# Nanobody mutations against acyl carrier protein

The target is bacterial acyl carrier protein.

Target sequence: MTNLEKYNSAFIEVFEVSEEQLNSELVYQSVNTWDSVGHMQLIAELEDTYDIMMDTDDIIDFSSYEKGKEIMKKYEVEL

Starting nanobody, numbered sequentially along the chain: QVQLQESGGGLVQPGGSLRLSCAASGFSVRSRNMYWVRQAPEKGLEWVSTIRKDDGEKYYKDSVKGRFTVSRDNAKNTLYLQMNSLKPEDAAQYYCATFVRIGGRAKLYRGQGTQVTVSS

Every structure and outcome described here is a computational prediction, not a measurement.

## Variant 1

The starting nanobody is our template. What happens with tyrosine in place of Arg52 in CDR2 and lysine in place of Arg101 in CDR3?

Result: The variant scores far below the template. In the template, Arg52 lies against target Met53 and hydrogen-bonds to the Met54 backbone, while Arg101 forms salt bridges with target Glu45 and Asp48. Lysine keeps the positive charge, but the variant cannot be placed reliably on the target, so its contacts are unknown.

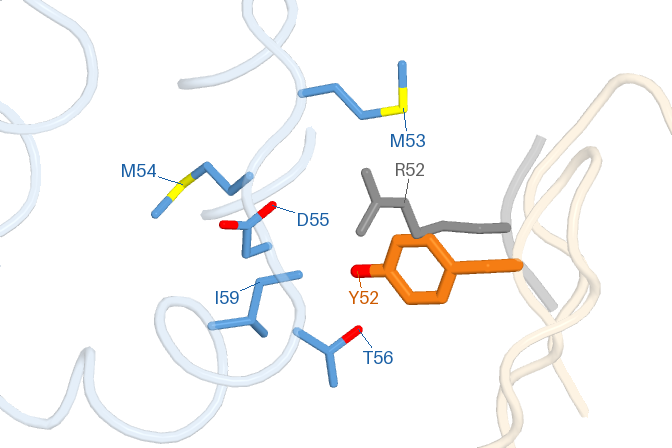
Tyrosine (orange, new) in place of Arg52 (gray, old), with target residues including Met53 and Met54 in blue. Throughout, dashed lines are the polar contacts of just the one model drawn; the text follows the consensus of the predictions, so the two can differ.

## Variant 2

What about leucine in place of Arg52 and histidine in place of Arg101?

Result: This pair also scores far below the template, with no dependable model of the complex. Leucine's side chain cannot donate a hydrogen bond and histidine is mostly neutral, so the polar contacts of both arginines may suffer.

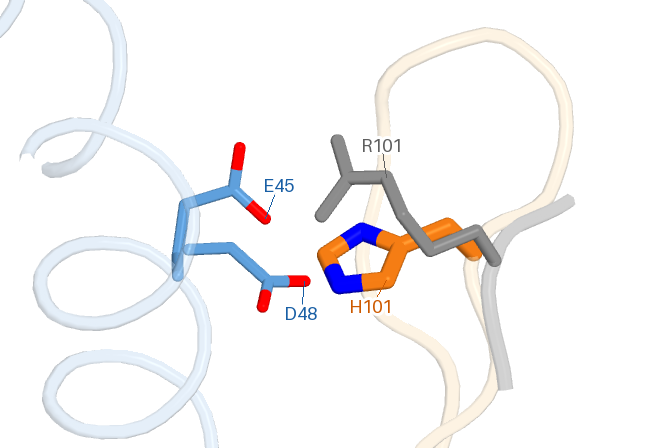
Histidine in place of Arg101, overlaid on the template's pose beside target Glu45 and Asp48.

## Variant 3

How does CDR3 respond to histidine in place of both Phe99 and Arg105?

Result: The variant scores below the template. Phe99 rests against target Met40, Gln41 and Ala44 on a helix. His99 loses Met40, as does the binder's Tyr35 in CDR1. His105 keeps the arginine's contact with target Glu13 and adds a hydrogen bond to Glu45. Poorer cover for the nonpolar methionine may outweigh that gain.

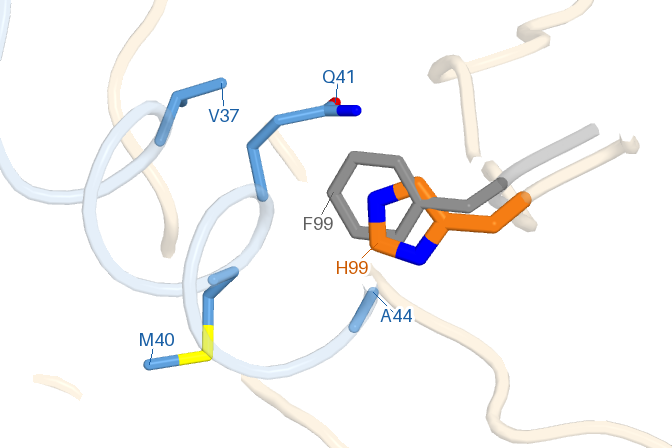
Histidine in place of Phe99, with target Val37, Met40, Gln41 and Ala44.

## Variant 4

Suppose CDR2 has glutamate in place of Arg52 and arginine in place of Lys53. What follows?

Result: It scores far below the template. Both original residues lean on target Met53, but the variant's position is too uncertain to compare contacts. Reversing the charge at position 52 plausibly sits badly with this acidic target.

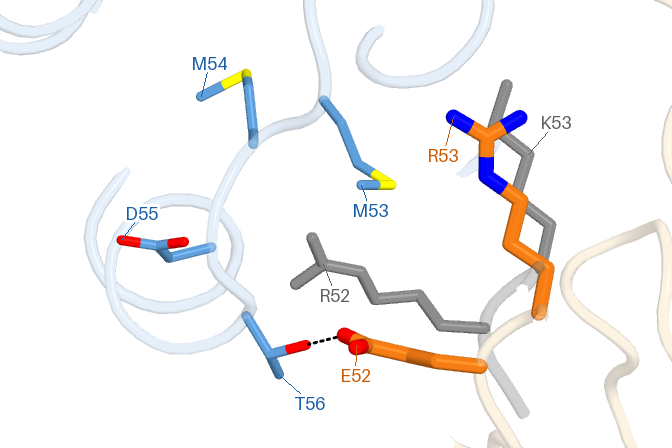
Glutamate in place of Arg52 and arginine in place of Lys53, with target Met53 through Thr56.

## Variant 5

Where does the nanobody land with tyrosine in place of Glu57 in CDR2 and histidine in place of Arg101?

Result: It scores below the template. Glu57 hydrogen-bonds to target Thr56, which Tyr57 only grazes. His101 just brushes target Glu45, and the salt bridges to Glu45 and Asp48 disappear. Either loss could account for the decline.

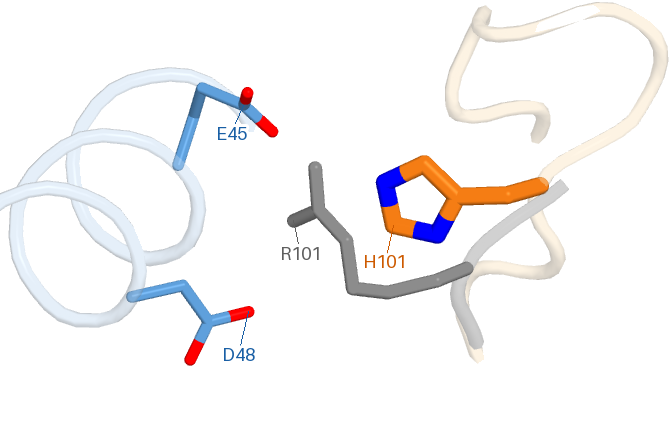
Histidine in place of Arg101, with target Glu45 and Asp48.

## Variant 6

What would you expect from threonine in place of Arg52 and histidine in place of Arg105?

Result: The pair scores far below the template. No trustworthy arrangement emerges, leaving the fate of Arg105's contact with target Glu13 unknown. Threonine may be too short to reach the target's Met54 backbone as Arg52 does.

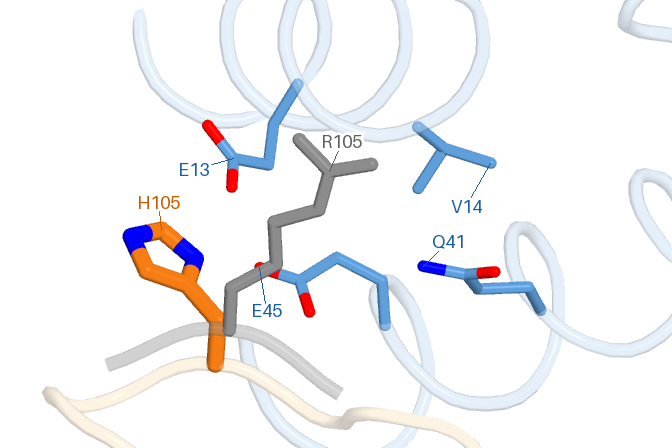
Histidine in place of Arg105, with target Glu13, Val14, Gln41 and Glu45.

## Variant 7

Do serine in place of Glu57 and isoleucine in place of Phe99 help or hurt?

Result: Together they score below the template. Ser57 loses the hydrogen bond to target Thr56, and Ile99 keeps Gln41 but gives up Met40 and Ala44. A branched side chain apparently covers less of this helix than a ring. Binder Ala106 also loses its backbone hydrogen bond to target Gln41, although Arg105 gains a salt bridge to target Glu16.

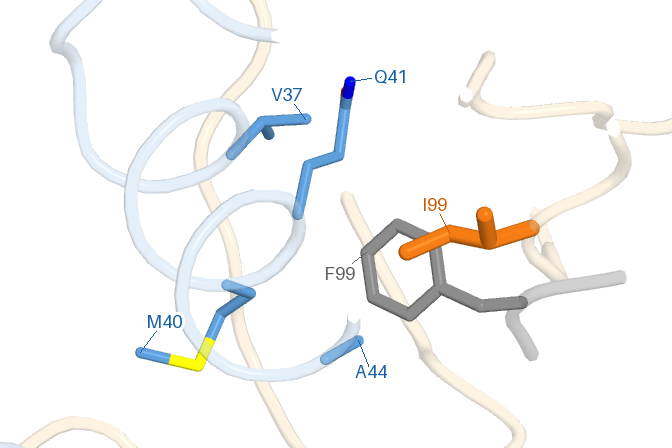
Isoleucine in place of Phe99, with target Val37, Met40, Gln41 and Ala44.

## Variant 8

How does CDR3 fare with tyrosine in place of Phe99 and glutamine in place of Arg101?

Result: This variant scores far below the template. Tyr99 retains the phenylalanine's packing and adds hydrogen bonds to the target backbone at Val37 and Gln41. Gln101 offers a hydrogen bond to target Asp48 where arginine had salt bridges. The lost charge is a likely cause, though the tyrosine may carry its own cost.

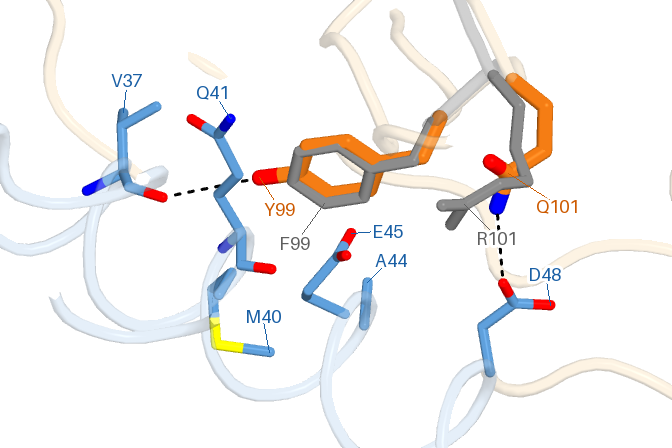
Tyrosine in place of Phe99 and glutamine in place of Arg101, with target Val37, Met40, Gln41, Glu45 and Asp48.

## Variant 9

What comes of glutamate in place of Lys53 and leucine in place of Arg101?

Result: The design scores far below the template, and its placement is unresolved. Leucine cannot pair with target Glu45 and Asp48 as arginine does, and glutamate reverses a charge beside target Met53. Both mutations probably reduce attraction to an acidic surface.

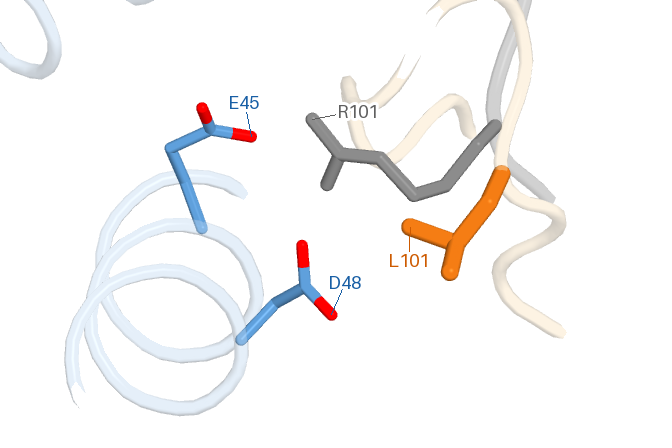
Leucine in place of Arg101, with target Glu45 and Asp48.

## Variant 10

And if tyrosine stands in place of both Phe99 and Arg105?

Result: That combination scores far below the template. Tyr99 hydrogen-bonds to the target's Val37 backbone and touches Gln41, but leaves Met40 and Ala44. Tyr105 lies against target Glu13 and now Glu16. Elsewhere, binder Tyr35 loses target Met40, and binder Ala106 loses its backbone bond to target Glu45. The new hydrogen bond seems poor compensation.

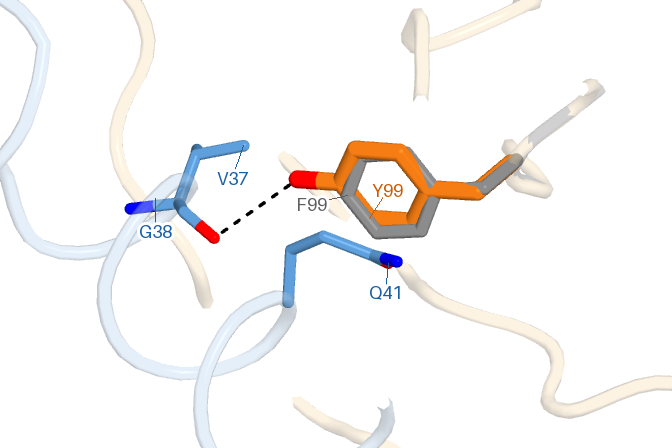
Tyrosine in place of Phe99, with the template overlaid on the new pose near target Val37, Gly38 and Gln41.

## Variant 11

What if CDR3 carries arginine in place of Phe99 and phenylalanine in place of Lys107?

Result: It scores far below the template, without a reliably modelled complex. Lys107 only skims target Gln41, whereas Phe99 covers target Met40 and Ala44. Putting a charge on that nonpolar patch is the likelier problem, though the pair cannot establish this.

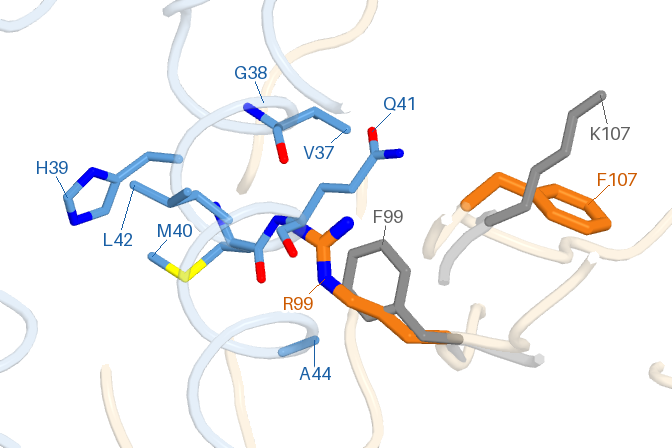
Arginine in place of Phe99 and phenylalanine in place of Lys107, overlaid on the template's pose near target Val37 through Leu42 and Ala44.

## Variant 12

Which way do lysine in place of Tyr59 in CDR2 and leucine in place of Arg105 move the design?

Result: They leave it scoring far below the template. Tyr59 spans target Met40, Thr56 and Ile59, while Lys59 misses Met40. Leu105 still touches target Glu13 but lacks a complementary charge. Losing the ring, the charge or both may be responsible.

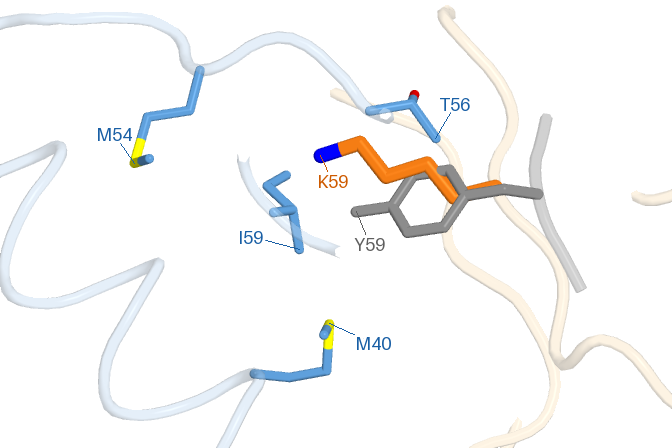
Lysine in place of Tyr59, with target Met40, Met54, Thr56 and Ile59.

## Variant 13

How about histidine in place of Tyr59, with phenylalanine in place of Leu108 in CDR3?

Result: The variant scores far below the template. His59 keeps target Thr56 and Ile59 and hydrogen-bonds to the threonine, but loses Met40. Phe108 settles against target Val37, which Leu108 hardly reaches, while framework Leu45 loses that same contact. Binder Ala106's backbone bond to target Glu45 also goes. The added contacts appear to come at the expense of existing ones.

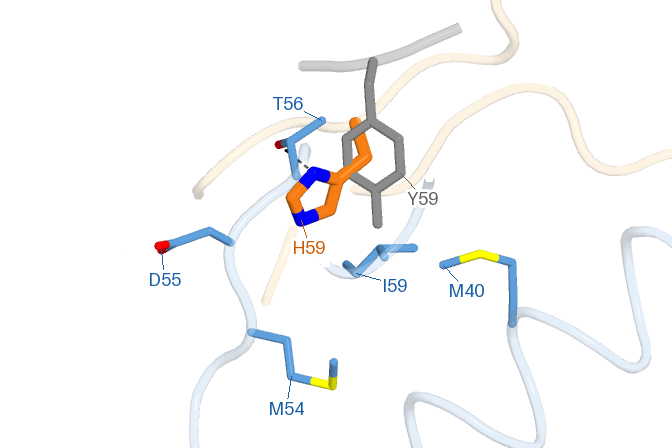
Histidine in place of Tyr59, with target residues including Met40, Thr56 and Ile59.

## Variant 14

What do arginine in place of Lys53 and aspartate in place of Glu57 do for CDR2?

Result: This variant scores above the template and replaces it, carrying both mutations forward. Arg53 rests on target Met53 as lysine does, and the shorter Asp57 preserves the hydrogen bond to target Thr56. Charges and partners are unchanged, so these contacts do not explain the gain.

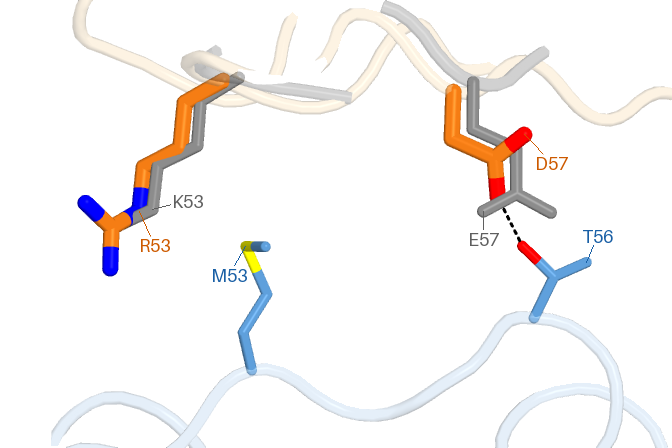
Aspartate in place of Glu57 and arginine in place of Lys53, with target Met53 and Thr56.

## Variant 15

On this template, what is the effect of tryptophan in place of Thr50 in CDR2 and histidine in place of Phe99?

Result: The pair scores far below the template. Thr50 scarcely meets target Met40. Trp50 reaches both Met40 and Ile59, but binder Tyr59 loses those partners, suggesting that the bulky ring crowds it out. His99 hydrogen-bonds to target Gln41 and, as in variant 3, gives up Met40.

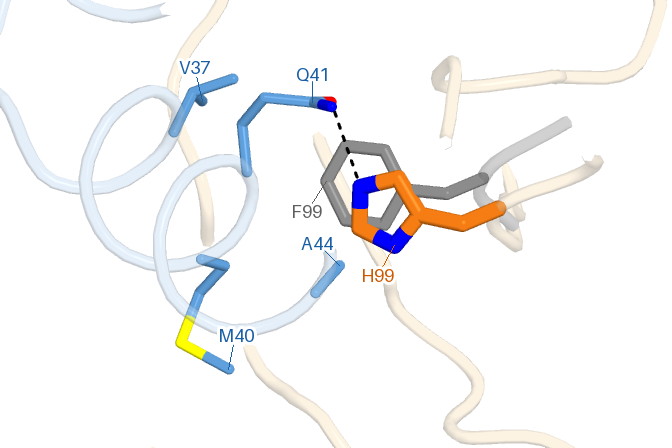
Histidine in place of Phe99, beside target Val37, Met40, Gln41 and Ala44.

## Variant 16

Consider glutamate in place of the binder's Asp55 in CDR2 and leucine in place of Ala106 in CDR3. Up or down?

Result: The variant scores above the template, and both mutations are kept. Glu55 has no lasting contact, where aspartate grazes target Met53. Leu106 retains the backbone hydrogen bond to target Gln41, loses the one to Glu45 and adds packing against Ala44. Binder Arg105 gives up a hydrogen bond to target Ser9 and a salt bridge to Glu45, both present in the outgoing template. Leucine's nonpolar contact may outweigh these losses, but neither mutation is tested alone.

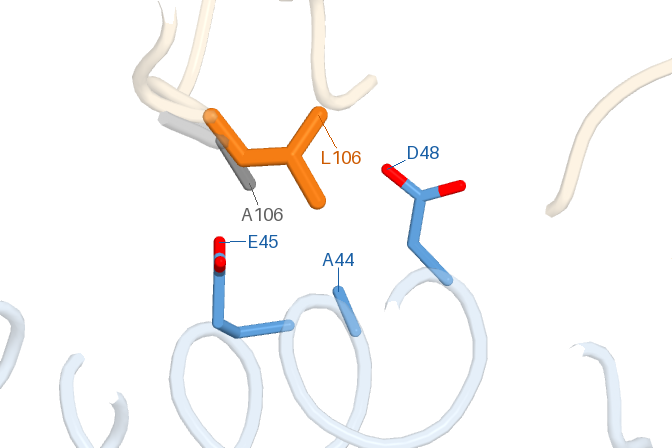
Leucine in place of Ala106, with target Ala44, Glu45 and Asp48.

## Variant 17

What happens in CDR2 with glutamine in place of Arg52 and threonine in place of Lys58?

Result: Scoring above the template, this variant takes over with both mutations. In the outgoing template, Arg52 forms a salt bridge with target Glu47 and hydrogen-bonds to the Met54 backbone. Gln52 keeps the backbone bond and lies against target Met53, while Asn33 in CDR1 picks up a hydrogen bond to target Glu47. Thr58 lightly touches target Thr56, where Lys58 has no stable contact, and binder Asp57 loses its bond to that residue. Position 52 may therefore need a long hydrogen-bond donor more than a charge.

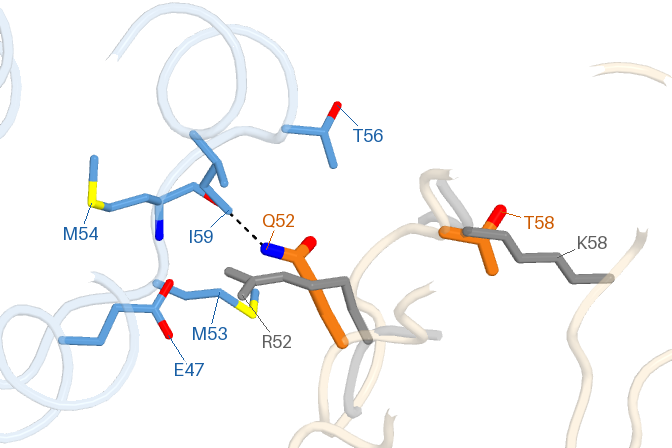
Glutamine in place of Arg52 and threonine in place of Lys58, with target Glu47, Met53, Met54, Thr56 and Ile59.

## What the target wants from a binder

Variant 17 is the best design overall and scores far above the starting nanobody. Its accumulated mutations give it Gln52, Arg53, Glu55, Asp57, Thr58 and Leu106.

Final sequence: QVQLQESGGGLVQPGGSLRLSCAASGFSVRSRNMYWVRQAPEKGLEWVSTIQRDEGDTYYKDSVKGRFTVSRDNAKNTLYLQMNSLKPEDAAQYYCATFVRIGGRLKLYRGQGTQVTVSS

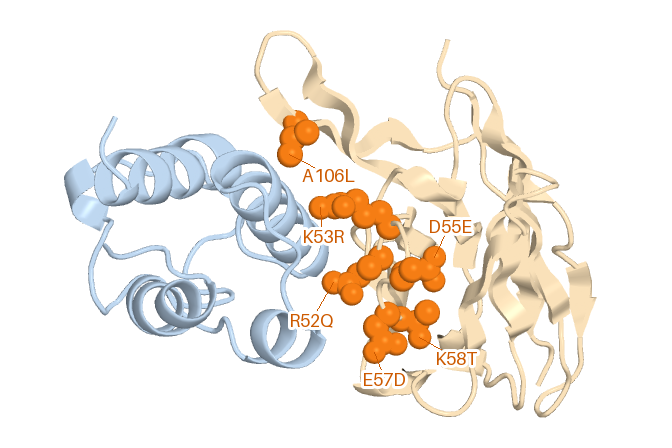
The final complex, with the target pale blue, the binder pale orange and side chains that differ from the start as orange spheres.

The predictions favor aromatic cover around target Met40, supplied by binder Tyr35, Trp47, Tyr59 and Phe99. Alongside it, framework Leu45 meets target Val37, and the Trp47 backbone hydrogen-bonds to target Ser36.

In CDR3, they favor Arg101 paired with target Glu45 and Asp48, and a nonpolar Leu106 against target Ala44 and Glu45, its backbone bonded to Gln41. Arg105 remains, hydrogen-bonding to the target's Glu13 backbone. In CDR2, they favor a residue at position 52 that can donate a hydrogen bond to the target loop at Met54, as glutamine and arginine do.

Because mutations always come in pairs, individual preferences remain inferences. Still, every variant that replaces binder Tyr59, Phe99, Arg101 or Arg105 scores below its template, as do those with tyrosine, leucine, glutamate or threonine at position 52. The predictions argue against loosening the packing around target Met40, removing the arginine that faces target Glu45 and Asp48, and adding bulky rings that take over a neighbor's contacts.